Scientist: The target is a bacterial biphenyl 2,3-dioxygenase, possibly just one domain of it: MGFVKVGTVDQAPPGTAKVYEVEGKSIAVCNVGGKFYAIDDACTHDGGSLDQGELDGFEIECPRHAARFDVRSGEVTAPPADDPVTTFNVRVQGNDIELEV

The starting design is a 76-residue minibinder: PSRDDLSEAELDALVEDHMIRWFIRQRRRRYERQGLPPPPDDPDDPDYARNSPEYRRFRRRMHDRLRQPLLDYILQ

Here is the predicted structure of the unmutated complex.
């Protein structure tokens, strides 16, 4: 089992994204209406930190040039990025947020 | 050319050209991933994609939000 605790639910309210460093990876954990999704934090256009961008429904917007990604699938949803971001499995166990890397 | 050398209409055309070409690339990729034949999109004649309901929804939702960041990127 590869799940590791990274944080708690009360630290990650709906509408927020928070980055965690896990096994050498920067992973953005996004809370959308109480459901959690995890993606690589680096925008595929230029490496911008997605956790610092706006979370708009299921889309996160890179703060540098407004590329957008669907946090559920990692697919790009607005230019100028062309490539998807990697997704990761996330689960809630009690109050704990856990990532599988 | 710099932003100051272009009319608003010319700036809008640059944004539209970038958005439609990006949309065509992404739609082609989606079809490929699904094992489907490529869509009839043509970057040199983009009217098919531009008139599609999918592009019209994307443009309506995103144009105003993307205009300034795309111009900054395109004209750097």
């Amino acid at each position: 089992m590869g799940f590791v605790k990274v944080g708690t639910v009360d630290q990650a309210p709906p509408g927020t994204a928070k980055v965690y460093e896990v096994e050498g990876k920067s992973i953005a954990v996004c809370n959308v209406g109480g459901k959690f999704y995890a993606i690589d934090d680096a925008c595929t256009h230029d490496g911008g930190s997605l956790d610092q961008g706006e979370l708009d429904g299921f889309e996160i917007e890179c703060p540098r040039h407004a590329a957008r990604f669907d946090v559920r699938s990692g697919e790009v949803t607005a230019p100028p990025a062309d490539d998807p971001v990697t997704t990761f499995n996330v689960r809630v166990q009690g109050n704990d947020i856990e990532l599988e890397v | 050319p710099s932003r100051d050398d272009l009319s608003e209409a010319e700036l809008d055309a640059l944004v539209e050209d970038h958005m439609i070409r990006w949309f065509i690339r992404q739609r082609r990729r989606r079809y490929e991933r699904q094992g489907l034949p490529p869509p009839p999109d043509d970057p040199d004649d983009p009217d098919y994609a531009r008139n599609s309901p999918e592009y019209r929804r994307f443009r309506r939702r995103m144009h105003d939000r993307l205009r300034q960041p795309l111009l900054d990127y395109i004209l750097q």

What is the site like?

Colleague: The target presents a loop stretch from V76 to A81, including P79 and P80, with H45, H65 and A66 nearby. Around these lie the acidic E54, E59, E61, E75, D82 and D83, and the basic R68. The binder meets them with helices 1 and 3. All structures and binding effects here are computed estimates, untested by experiment.

Scientist: What does the first round, R33N in binder helix 1, do?

Colleague: The prediction is essentially unchanged. R33 forms a salt bridge with the target's E75, while the shorter, neutral asparagine makes no lasting contact. That bridge appears dispensable, but removing it gains nothing, so the start remains the working design.

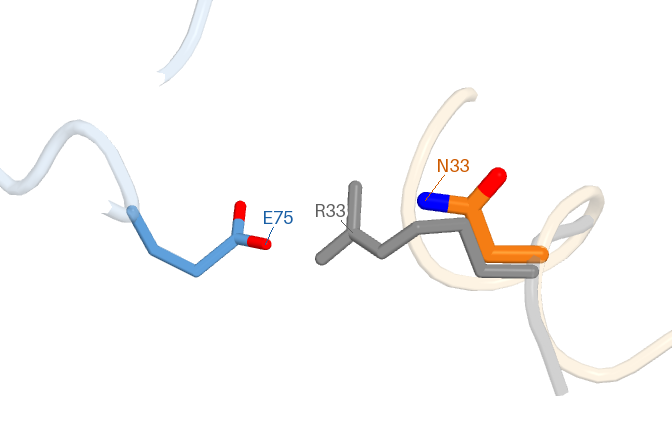
R33N near the target's E75, with the old side chain gray, the new one orange and target residues blue. The close-ups each come from a single predicted structure, whose polar contacts are dashed; the text goes by what most predictions agree on, which may be fewer bonds.

Scientist: What about Q26M, M62P, R65K and L66F together?

Colleague: The predicted effect is strongly negative. Originally Q26 hydrogen-bonds to the target's D82, M62 rests against R68, R65 pairs with E54 and E61, and L66 lies on P79. The variant has no reliable placement, so its contacts are unknown. Proline could disrupt helix 3, but no single mutation can be blamed.

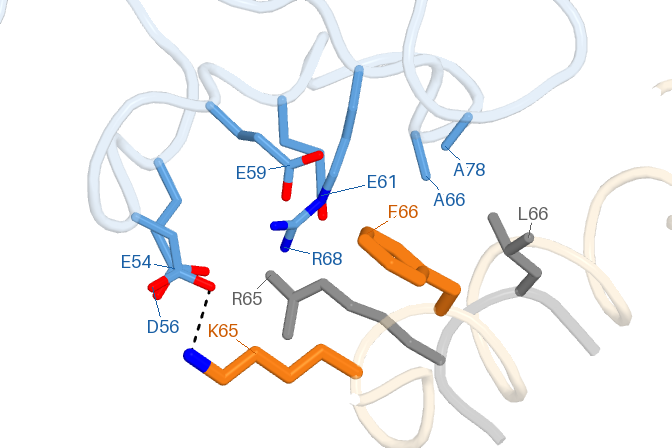
R65K and L66F among target residues including E54, E61, A66 and R68.

Scientist: And Q26L by itself?

Colleague: It comes out far behind in the prediction, again with an uncertain binding position. The glutamine hydrogen-bonds to both the side chain and the backbone of the target's D82. Leucine can do neither, which suggests that this polar link helps anchor helix 1.

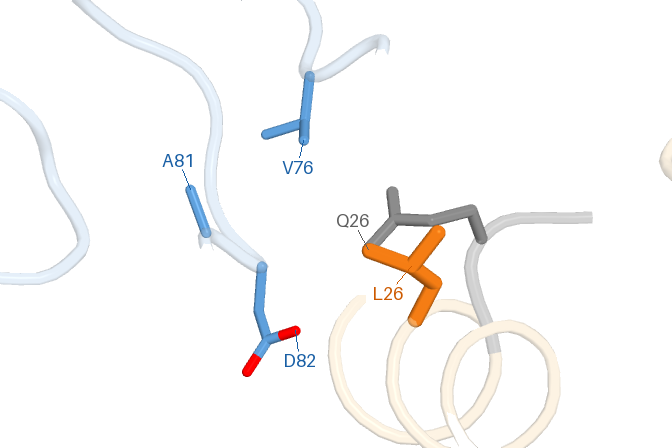
Q26L beside the target's V76, A81 and D82.

Scientist: How does R61I fare, in helix 3?

Colleague: Its predicted effect is negative. R61 bridges to the target's E59 while sitting near the like-charged R68. Isoleucine removes both attraction and repulsion, and the binder cannot be placed dependably. The attraction probably matters more.

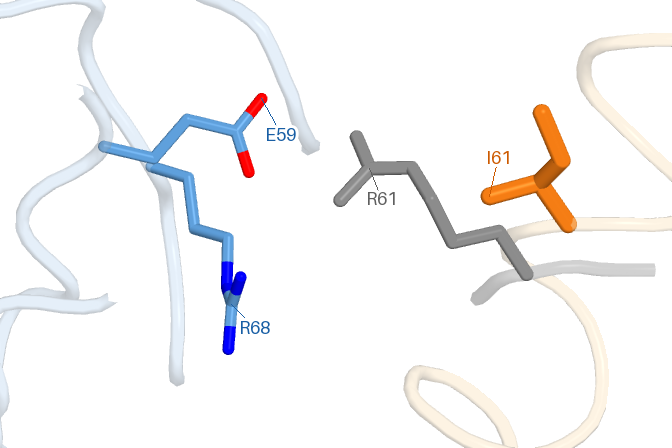
R61I with the target's E59 and R68.

Scientist: Suppose helix 1 takes R25Y and R29I.

Colleague: The pair falls far behind in the prediction, with no trustworthy arrangement on the target. R25 normally bridges to the target's D82, while R29 bridges to D83 and hydrogen-bonds to the D82 backbone. Uncharged replacements likely suit this acidic patch poorly, though their separate costs are unknown.

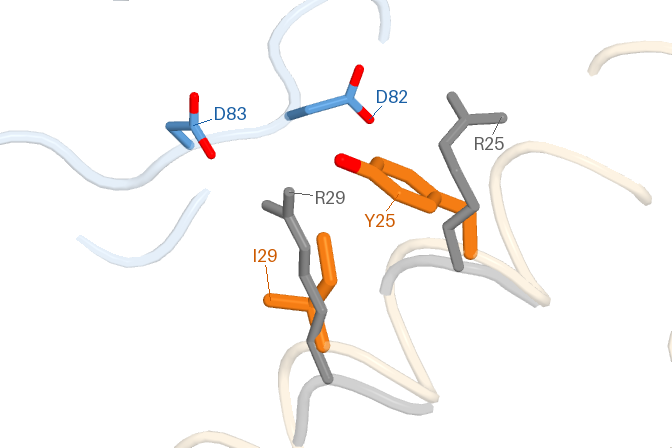
R25Y and R29I near the target's D82 and D83, with the variant laid onto the earlier design's pose.

Scientist: What happens with M62W?

Colleague: The predicted effect is negative, and the docking is uncertain. The flexible methionine lies against the target's R68, where a large, rigid indole may not fit. The starting sequence is still the working design.

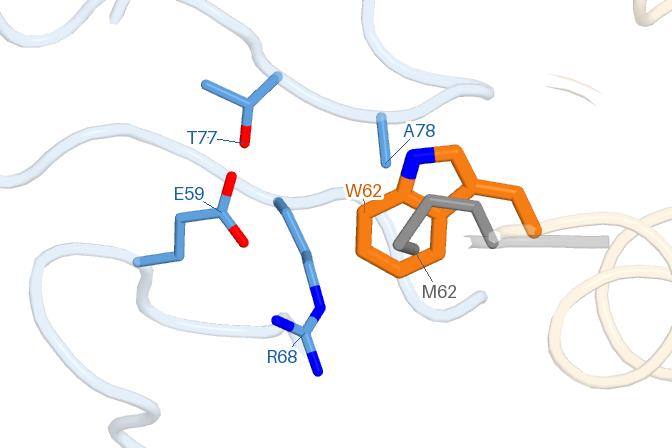
M62W amid the target's E59, R68, T77 and A78.

Scientist: And Y73S, toward the end of helix 3?

Colleague: That comes out ahead in the prediction and becomes the working design. Tyrosine leans on the target's H45, H65 and P80. Serine gives up P80, keeps H65 and hydrogen-bonds to H45. A small hydroxyl group seems to suit these histidines better than a bulky ring does.

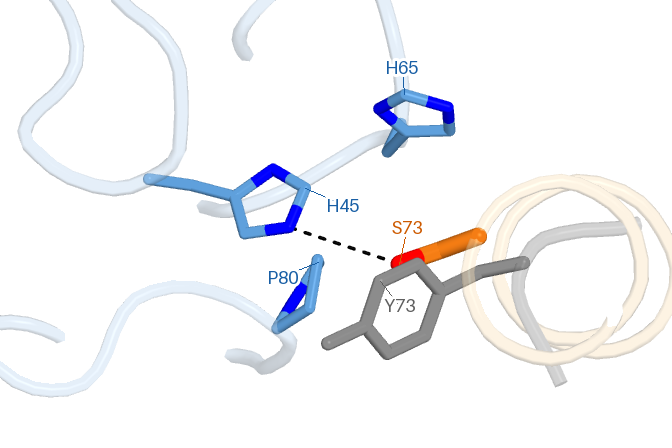
Y73S next to the target's H45, H65 and P80.

Scientist: The next round combines H18F and Y48W.

Colleague: Their predicted effect is positive, and both are carried forward. In helix 1, H18 touches the target's P80, whereas phenylalanine covers P79 as well. Aromatic faces pack well against proline rings, making this a plausible source of the gain. Position 48, in helix 2, has no persistent target contact either way, but its contribution cannot be separated.

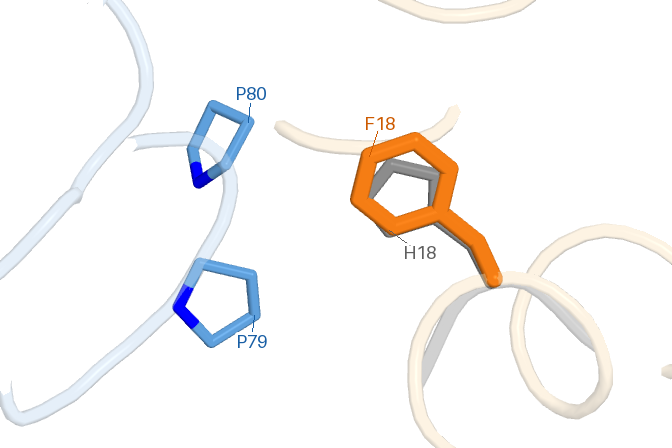
H18F with the target's P79 and P80.

Scientist: What do F58W and Q68D do in helix 3?

Colleague: They come out behind in the prediction. Either aromatic at 58 sits on the target's P79, and binder position 68 stays out of steady contact. The binder's M62 even gains a contact with A78, so the contacts do not explain the decline.

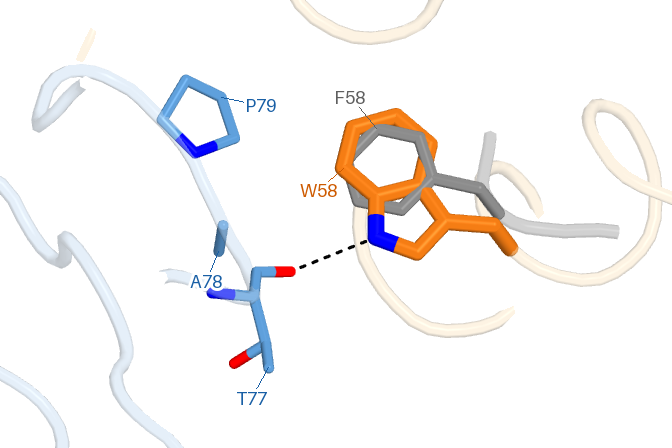
F58W near the target's T77, A78 and P79.

Scientist: How about E32L, in helix 1?

Colleague: The predicted effect is neutral. Neither glutamate nor leucine engages the target consistently, and the working design keeps E32.

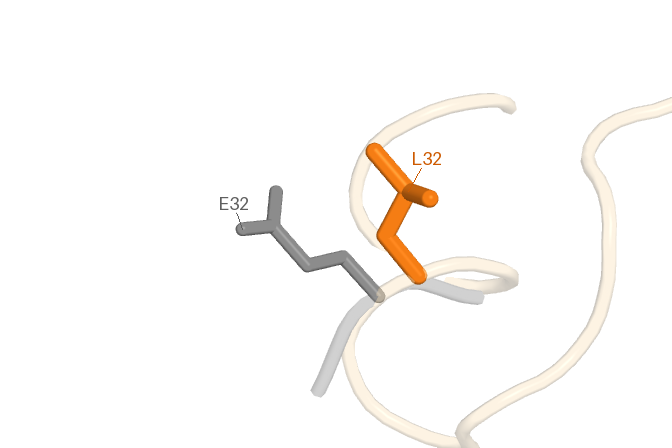
E32L, with no target residue close enough to be drawn.

Scientist: And R57E, in helix 3?

Colleague: Here the predicted effect is negative, although neither residue holds a contact with the target. Reversing a charge could be unfavorable near an acidic surface, but that is conjecture.

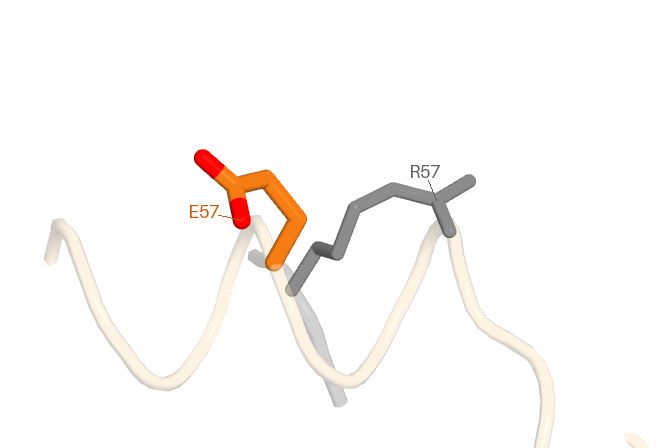
R57E, with no target residue near enough to appear.

Scientist: What if R57E comes with E16D, S52N and M62L?

Colleague: This set comes out ahead in the prediction, and all four enter the working design. Only position 62 steadily touches the target, with leucine resting on R68 as methionine does. Positions 16 in helix 1, 52 in a loop and 57 make no regular contact, so the gain has no evident explanation. Since R57E is unfavorable alone, the round also shows that a successful combination does not vouch for each member.

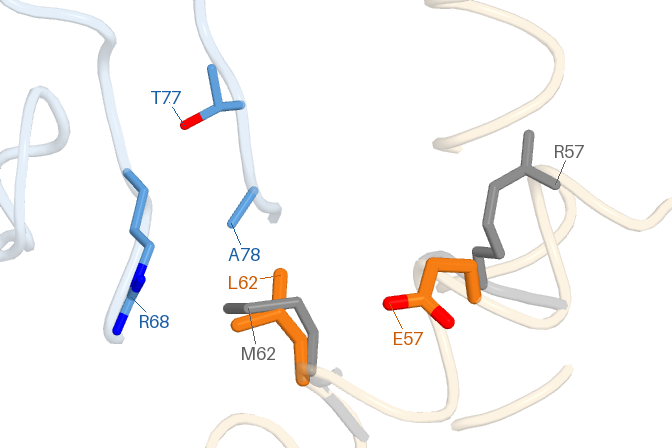
M62L and R57E, with the target's R68, T77 and A78.

Scientist: Then F58L, L62I, L70A and D72E, all in helix 3?

Colleague: The predicted effect is sharply negative. Position 58 leaves the target's P79 and only grazes T77, while 62 shifts from R68 to P79. Alanine at 70 loses leucine's packing on P79 and P80, and 72 loses a faint touch on H65. The binder's P69 also loses A66. Thinner coverage of the prolines is a likely cause, though the mutations are not tested separately.

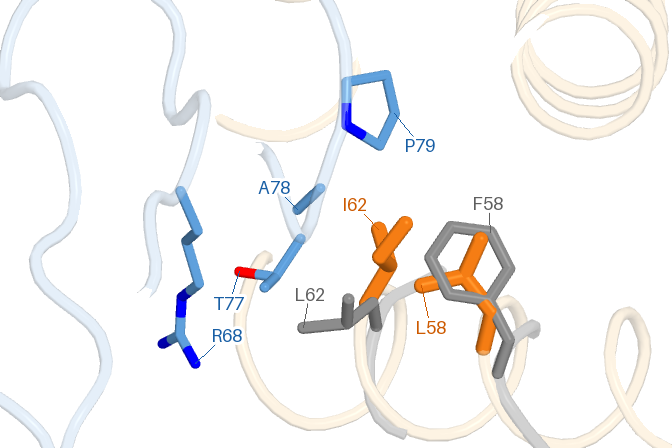
L62I and F58L beside the target's R68, T77, A78 and P79.

Scientist: What does P69D do?

Colleague: In the prediction it lands far behind. The binder's proline nestles against the target's H65 and A66. Aspartate keeps only H65, and the binder's S73 loses its packing on that histidine. This spot seems to prefer a compact nonpolar ring to a charge, even though proline is usually awkward in a helix.

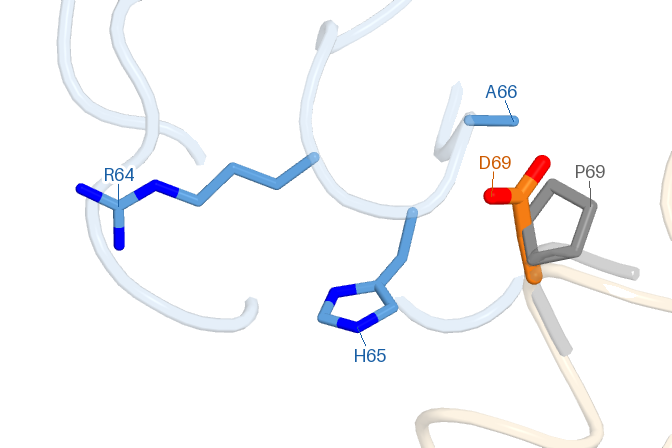
P69D with the target's R64, H65 and A66.

Scientist: And R65N?

Colleague: It has a large negative predicted effect. Arginine bridges to the target's E54 and E61 despite the nearby R68, whereas asparagine merely brushes E61. Elsewhere, binder R61 loses its bridge to E59, F18 loses P79 and W22 loses T77. New contacts from binder M19 to P79 and H63 to R68 do not compensate. The long, charged side chain appears to steady the wider interface.

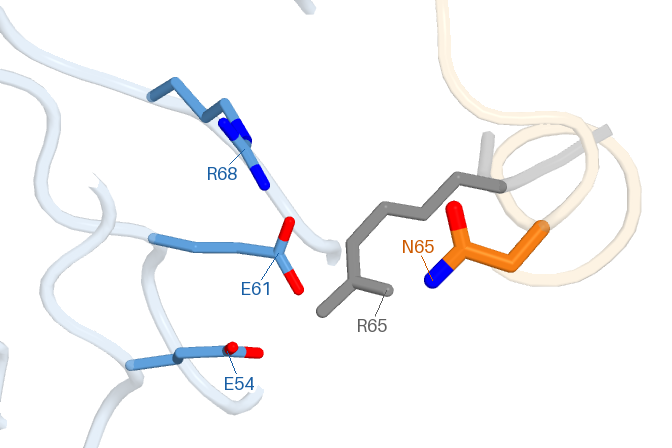
R65N among the target's E54, E61 and R68.

Scientist: What about L36Q, in a binder loop?

Colleague: It comes out about level in the prediction. Neither side chain has a sustained target contact, and L36 stays.

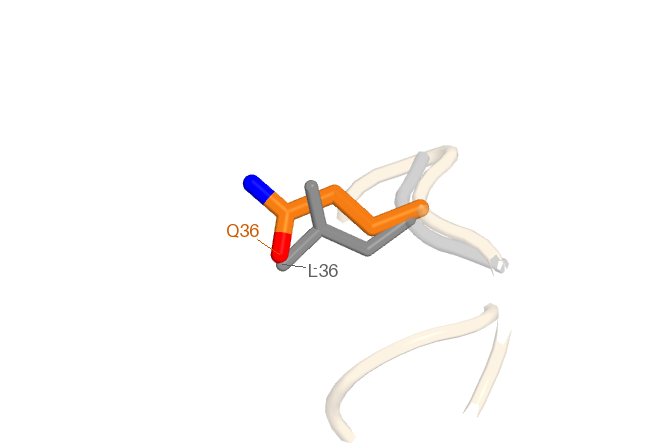
L36Q, with no target residue within drawing range.

Scientist: And Q26R, L66F, L70N and S73V together?

Colleague: Their predicted effect is heavily negative. Arginine at 26 keeps the hydrogen bond to the target's D82 backbone but loses the one to its side chain. Position 66 trades A66 for P80 while retaining P79. Asparagine at 70 leaves P79, keeps P80 and contacts H65, including a backbone hydrogen bond. Valine at 73 cannot hydrogen-bond to H45 and hardly reaches it. Binder M19 gains P79, but F18 loses P80 and P69 loses A66. Several of these losses could contribute.

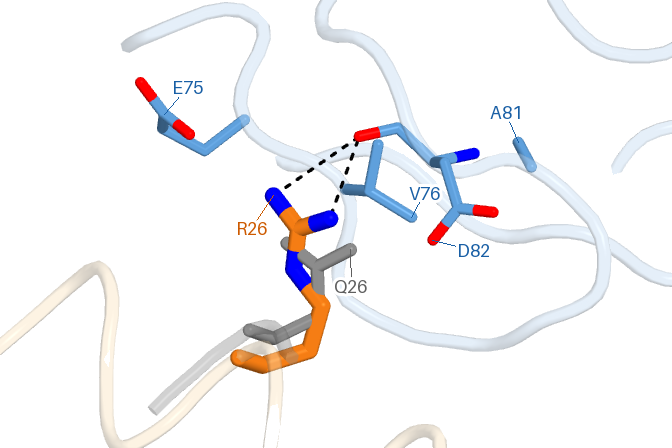
Q26R near the target's E75, V76, A81 and D82.

Scientist: Which design is best overall?

Colleague: The one carrying E16D, H18F, Y48W, S52N, R57E, M62L and Y73S. It comes out far ahead of the start in the prediction, with a confidently modeled interface: PSRDDLSEAELDALVDDFMIRWFIRQRRRRYERQGLPPPPDDPDDPDWARNNPEYREFRRRLHDRLRQPLLDSILQ

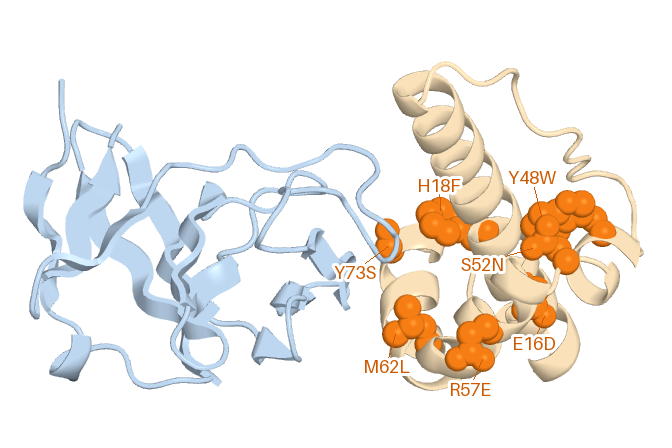
The final complex, with the target pale blue, the binder pale orange and side chains that differ from the start as orange spheres.

Scientist: So what does this target want from a binder?

Colleague: The predictions favor nonpolar coverage of the target's P79 and P80, supplied by binder F18, F58, L66 and L70. Binder W22 lies along V76 to P79 and hydrogen-bonds to the A81 backbone, though no round varies it. Near the target's histidines, they favor proline at 69 and a small hydrogen-bonding serine at 73. Against the target's R68, position 62 accommodates leucine or methionine.

Around that core, they favor glutamine at 26 for the target's D82, and arginines facing its acids: 25 and 29, assessed only together, for D82 and D83, 61 for E59, and 65 for E54 and E61. The bridge from 33 to E75 looks optional. They disfavor leucine at 26, neutral replacements for those other arginines, tryptophan at 62, aspartate at 69 and, less certainly, smaller side chains over the prolines.